The starting design is a 122-residue nanobody that sits against a domain of human spectrin beta chain, non-erythrocytic 5 (SPTBN5), using CDR2, CDR3 and one framework face. All structures and binding effects here, however plausible, are computed rather than measured.

Target: TPTMEGSLEFKQHLLPGGRQPSSSSWDSCRGNLQGSSLSLFLDERMAAEKVASIALLDLTGARCERLRGRHGRKHTFSLRLTSGAEILFAAPSEEQAESWWRALGSTAA

Starting binder: EVQVVESGGGLVQPGGSLRLSCAASGFSLSTSGMSVGWYRQAPGNQHERVAVIQRGGYTHYPDSVKGRFTISRDNAKNTGYLQMNSLKSEDTAVYYCATQGDTTRMVVWDYWGQGTQVTVSS

Predicted starting complex, target first:
Amino acid sequence: TPTMEGSLEFKQHLLPGGRQPSSSSWDSCRGNLQGSSLSLFLDERMAAEKVASIALLDLTGARCERLRGRHGRKHTFSLRLTSGAEILFAAPSEEQAESWWRALGSTAA
Amino acid sequence: EVQVVESGGGLVQPGGSLRLSCAASGFSLSTSGMSVGWYRQAPGNQHERVAVIQRGGYTHYPDSVKGRFTISRDNAKNTGYLQMNSLKSEDTAVYYCATQGDTTRMVVWDYWGQGTQVTVSS
Repeated sequence: TPTMEGSLEFKQHLLPGGRQPSSSSWDSCRGNLQGSSLSLFLDERMAAEKVASIALLDLTGARCERLRGRHGRKHTFSLRLTSGAEILFAAPSEEQAESWWRALGSTAA
Repeated sequence: EVQVVESGGGLVQPGGSLRLSCAASGFSLSTSGMSVGWYRQAPGNQHERVAVIQRGGYTHYPDSVKGRFTISRDNAKNTGYLQMNSLKSEDTAVYYCATQGDTTRMVVWDYWGQGTQVTVSS
């Protein structure tokens, strides 16, 4: 069973190397945290079947921070990967954002 | 240098069709390693995902365009496409192509184009 799963919005904030993307936007996904990996799926069927994730993020060495409503969303947190890439997430509620933050932080350590 | 360039936008009447292209350079599109996505933004709105094609050929469309838009790619030309049929005034927007490069899926969208305008007006 996964450590955690649920609906998230995501936005690419920095690319590898800390570069600014030329454009970025919030988008929706289903997140699935299992082991040291966070998979993002673009629809519910793909998430349920665990096929065709759009992203498979390796959390080893990553940092996770609460952002508390920055970047045009409420309940937000960030995930900075060792590559220098940074992805912002928004959860449907503050409770869920805290749960994601705690789970991701303990995995990244 | 990696670049992604959209083309094919323009003015079209309601009910018409357009085919957008997303030409990639500096990396290779392929079914095994890369996704292509199309997003659109109308004035005053946030970006909306309208089509994605992923590795393995999996596609995704929101209900607002399902049945009318078809995403595809031609690996030989290193180009993704969005065929837009039965266009409506609500489809008026700047359309952006987003791509995953040859990197791992540790970044959702590596590269974005500058956008191409689509205007649906009688």

Numbering runs sequentially along each chain, without an antibody scheme. CDR3 lies over the target's hydrophobic strand residues F10, I54 and L56. CDR2 meets target L42, D43 and A52, while framework R49 forms a salt bridge with target D27.

The first mutant is H60N+V107A. In CDR2, H60 hydrogen-bonds to target D43, and in CDR3, V107 rests against target Q12 and P16. With H60N+V107A, the binder is predicted to grip the target far better, and it becomes the current lead. N60 lies against target L42, A107 keeps target P16, and the framework gains contacts with target S22 and S23. Smaller side chains may let the binder settle more comfortably, though neither substitution can be credited alone.

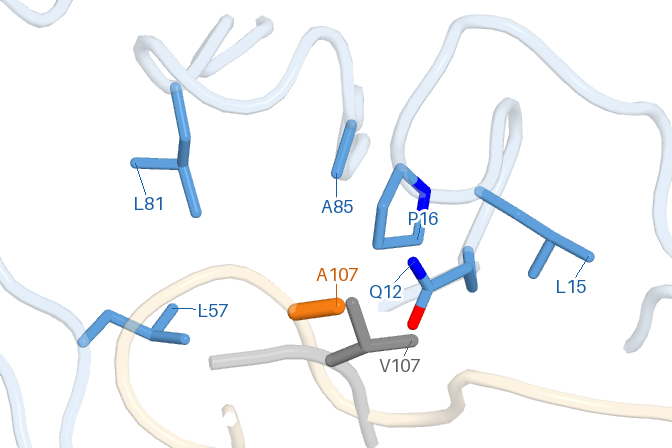
V107A beside target Q12, L15, P16 and L57, with the old side chain gray, the new one orange and target residues blue. These views use one predicted model apiece and draw its polar contacts as dashes; a bond that most other predictions lack is treated as absent in the text.

Q100H changes a CDR3 glutamine that hydrogen-bonds to the backbone of target I54. In predicted binding, Q100H makes the binder inferior to the current lead. Histidine keeps that bond, but binder Y58 changes partners and binder R105 loses target S37 and D58. The rigid ring may disturb how the surrounding loops sit.

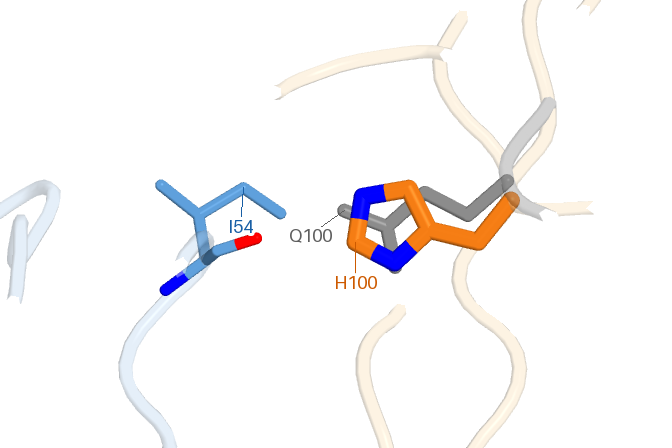
Q100H beside target I54.

V108F replaces a CDR3 valine that touches target F10 and bonds through its backbone to target Q12. Against the current lead, V108F is modelled as weaker. The ring reaches target F10, L40, I54 and A55, but the backbone bond is lost, as are hydrogen bonds from binder Y39 and Q54. Its bulk probably pushes the loop out of register.

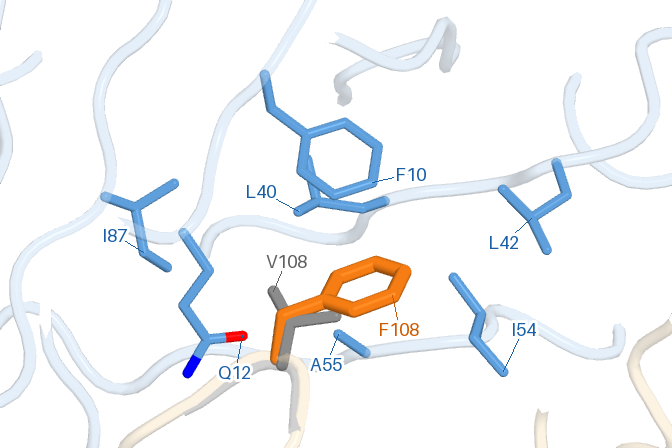
V108F among target F10, Q12, L40, I54 and A55.

M106L alters a CDR3 methionine lying against target L81, T82 and S83. With this substitution, the binder is expected to bind about as strongly, so the current lead stays. Leucine keeps only target S83, including the backbone hydrogen bond, which suggests that methionine's extra reach adds little.

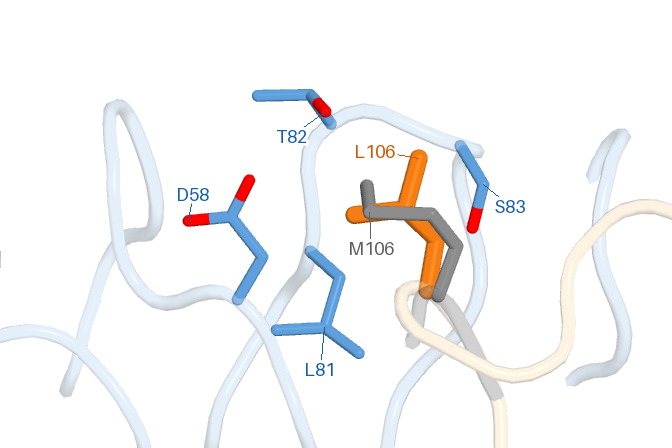
M106L near target D58, L81, T82 and S83.

Q100R returns to the glutamine bonded to the backbone of target I54. The predicted call is that it enhances binding, and it is carried forward. Arginine keeps the bond, while binder V52 moves from target L42 to I54 and binder Y111 meets target R19. A long, flexible donor may reach the backbone with less strain than glutamine or histidine, although its own contacts do not explain the gain.

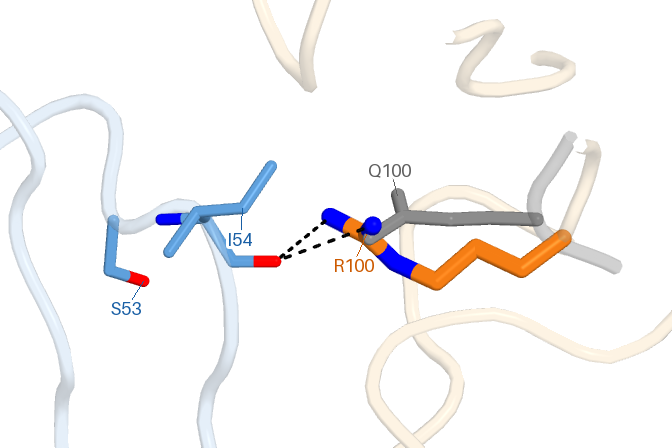
Q100R beside target S53 and I54.

Y58M+R105K+V108L spans two loops. In CDR2, Y58 touches target M46 and A52. In CDR3, R105 hydrogen-bonds to target S37, lies along L56 and pairs backbones with D58, while V108 holds target F10 and Q12. With these substitutions, the binder is predicted to grip far worse than the current lead. M58 and L108 keep their predecessors' contacts, with L108 adding target I54, but K105 only grazes the target strand. Lost backbone pairing is a plausible cause, though no substitution is isolated.

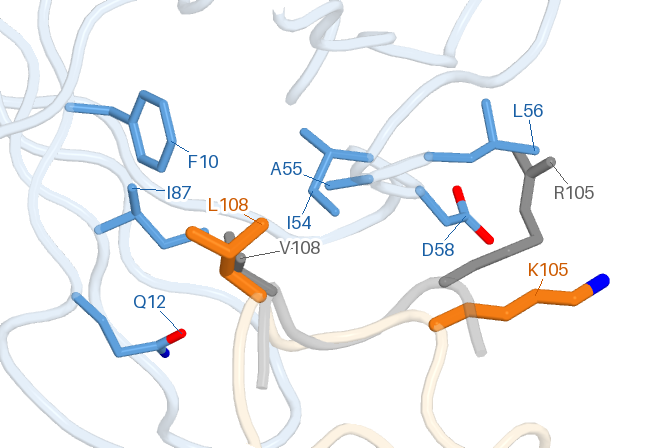
V108L and R105K with target F10, Q12, I54, L56 and D58.

Y58M+R105E+V108W changes the same residues, which face target M46 and A52, the strand around D58, and F10, respectively. In modelled binding, this mutant is far inferior to the current lead. The binder shifts, E105 finds no stable partner, and W108 spreads over the hydrophobic patch without the backbone bond to target Q12. Repulsion between glutamate and target D58 could contribute, as could tryptophan's bulk.

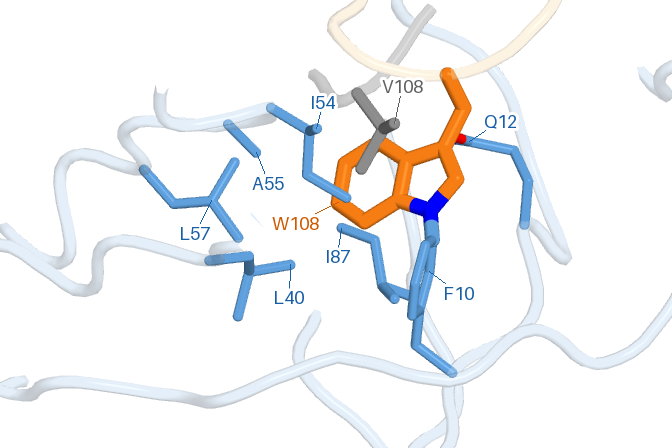
V108W among target F10, Q12, L40, A55, L57 and I87.

V52L+Q54W+V108L alters two CDR2 residues that touch target I54, along with the valine on target F10. Binder Q54 also hydrogen-bonds to the backbone of target A52 and S53. Compared with the current lead, the mutant is computed to bind far more weakly. It has no reliable placement on the target, so contacts cannot explain the result. Enlarging three side chains at once may overcrowd the interface.

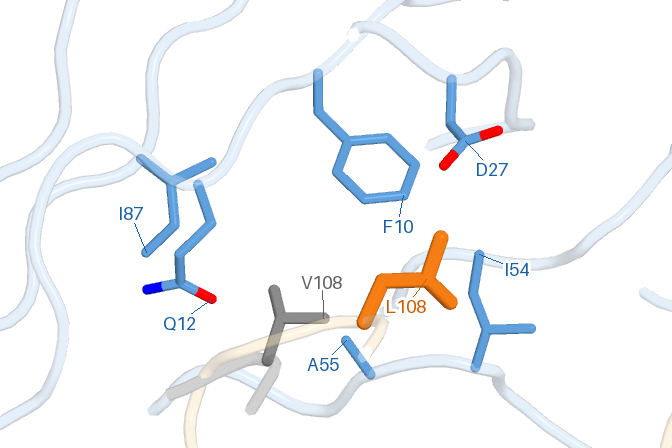
V108L with target F10, Q12, D27, I54, A55 and I87.

V52T+Q54V+V108I puts beta-branched residues at those same positions, two facing target I54 and one facing target F10. So edited, the binder is expected to bind more strongly, and this mutant becomes the current lead. T52 stays on target I54, while V54 gives up the hydrogen bonds and touches target A52. I108 contacts target F10, A55 and I87 while preserving the backbone bond to Q12. Filling this patch without displacing the loop is a likely benefit, but the credit belongs to the set.

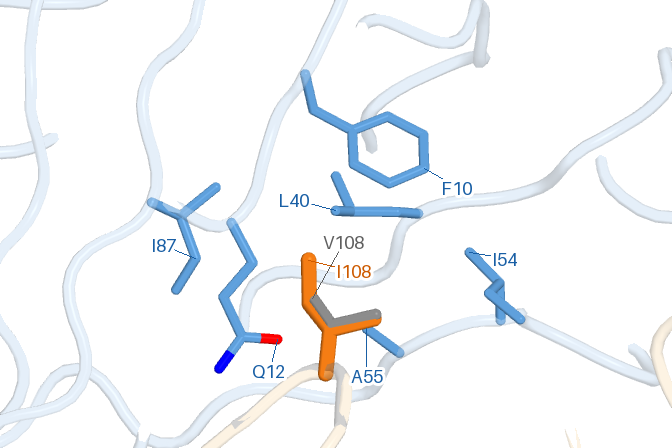
V108I among target F10, Q12, L40, I54, A55 and I87.

R100Y replaces the arginine that hydrogen-bonds to the backbone of target I54. The prediction is that it greatly reduces binding relative to the current lead. Tyrosine leans on I54 without the bond, and framework H47 and R49 lose target S23 and L42, respectively. As with histidine, a ring seems poorly suited to a position that favors a flexible donor.

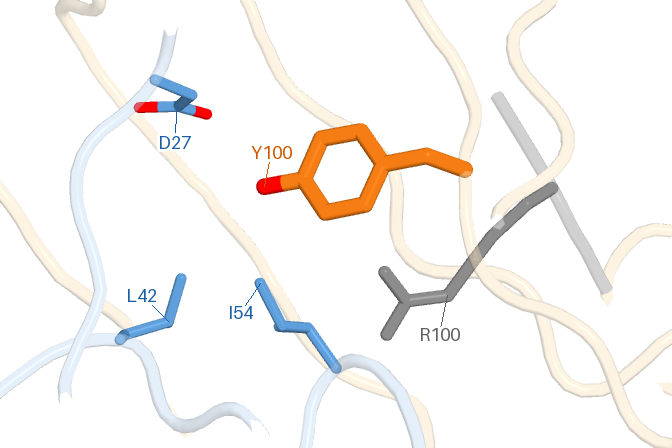
R100Y with target D27, L42 and I54, the old binder laid onto the new pose.

R105L changes the arginine that bonds to target S37 and runs along target L56 and D58. With R105L, the predicted grip is about the same, and the current lead keeps arginine. Leucine loses the S37 bond but retains both the packing and the backbone pairing with D58. Lying along this strand therefore appears to matter more than positive charge, consistent with the lysine and glutamate mutants, which both lose the pairing.

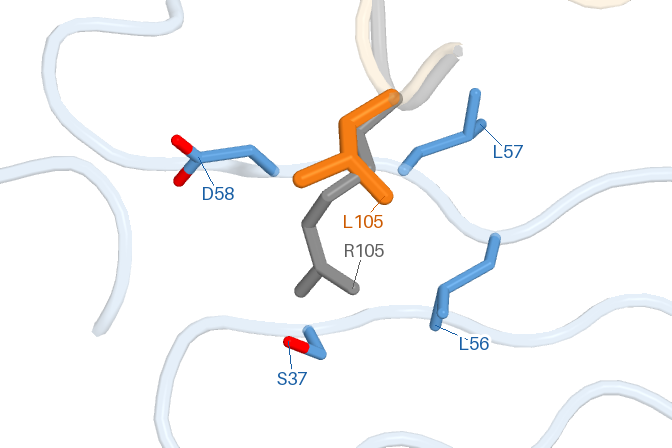
R105L beside target S37, L56, L57 and D58.

V54Q+I108N restores glutamine where valine touches target A52, and replaces the isoleucine seated among target F10, Q12, A55 and I87. In predicted binding, the pair leaves the binder far inferior to the current lead. No dependable bound arrangement emerges. Since earlier leads accommodate Q54, suspicion falls on placing polar asparagine in a hydrophobic patch, though it is not tested alone.

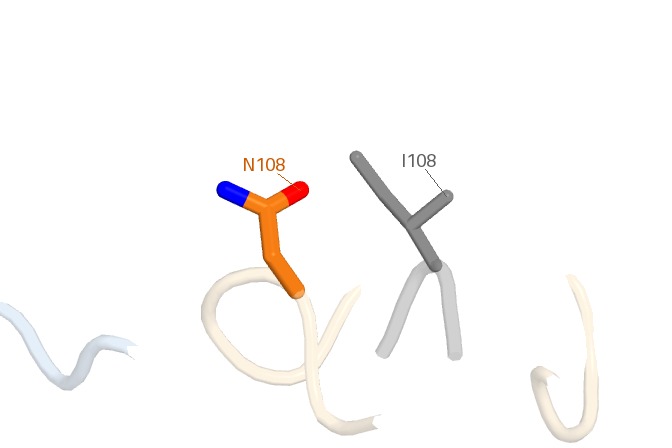
I108N, with the old binder laid onto the new pose and no target residues drawn.

M106H revisits the methionine, which now touches target T82 and S83. Against the current lead, M106H is modelled as roughly equivalent and is not kept. Histidine contacts target P16 and S83 and retains the backbone bond to S83, while binder D110 loses its P16 contact and its salt bridge to target R19. As with leucine, the backbone seems to matter more than the side chain.

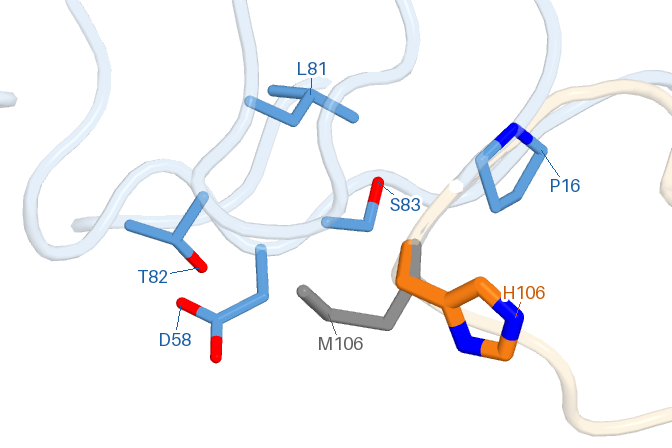
M106H near target P16, D58, L81, T82 and S83.

D110F replaces a CDR3 aspartate that touches target P16 and holds target R19 through a salt bridge and a backbone hydrogen bond. The predicted call is a large reduction in binding from the current lead. The mutant cannot be placed with any certainty, leaving no contacts to interpret. Because M106H loses the salt bridge at little cost, the ring's bulk or a changed loop shape may matter more than the missing charge.

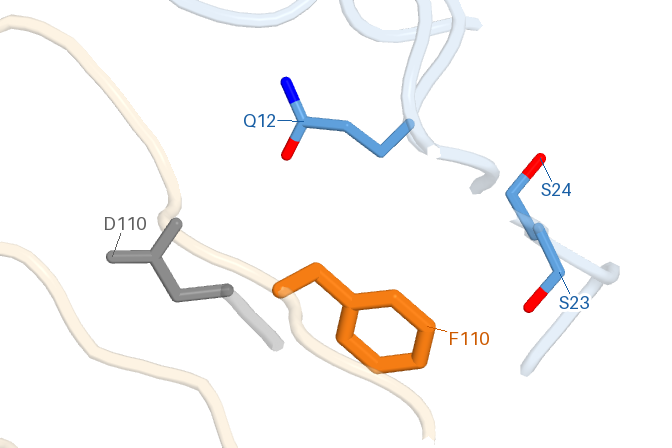
D110F with target Q12, S23 and S24, the old binder laid onto the new pose.

The best design overall is V52T+Q54V+H60N+Q100R+V107A+V108I. It is predicted to bind far better than the start, and its interface is modelled with confidence.

Final binder: EVQVVESGGGLVQPGGSLRLSCAASGFSLSTSGMSVGWYRQAPGNQHERVATIVRGGYTNYPDSVKGRFTISRDNAKNTGYLQMNSLKSEDTAVYYCATRGDTTRMAIWDYWGQGTQVTVSS

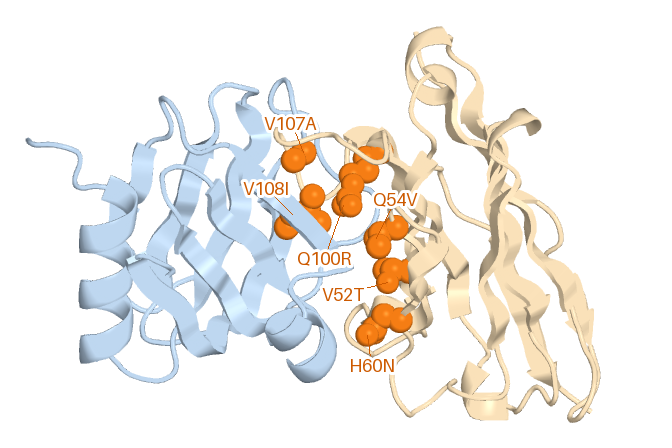
The final complex, with the target pale blue, the binder pale orange and side chains that differ from the start as orange spheres.

Against this target, the predictions favor a CDR3 that keeps its backbone bonds to target Q12, D58 and S83 while filling the hydrophobic patch around target F10, A55 and I87. Binder position 108 does best with a medium, beta-branched hydrophobe, and position 100 with a long, flexible donor such as arginine. Position 105 accepts arginine or leucine along the target strand, 106 tolerates methionine, leucine or histidine, and 110 is best left as aspartate. Compact residues at 52, 54, 60 and 107 are favored, though only as parts of combined substitutions. The framework completes the interface at target S22, S23 and D27. The predictions argue against aromatic rings at 100, 108 and 110 and, less directly, against a polar residue at 108, an acid at 105 facing target D58, and added bulk at 52 and 54.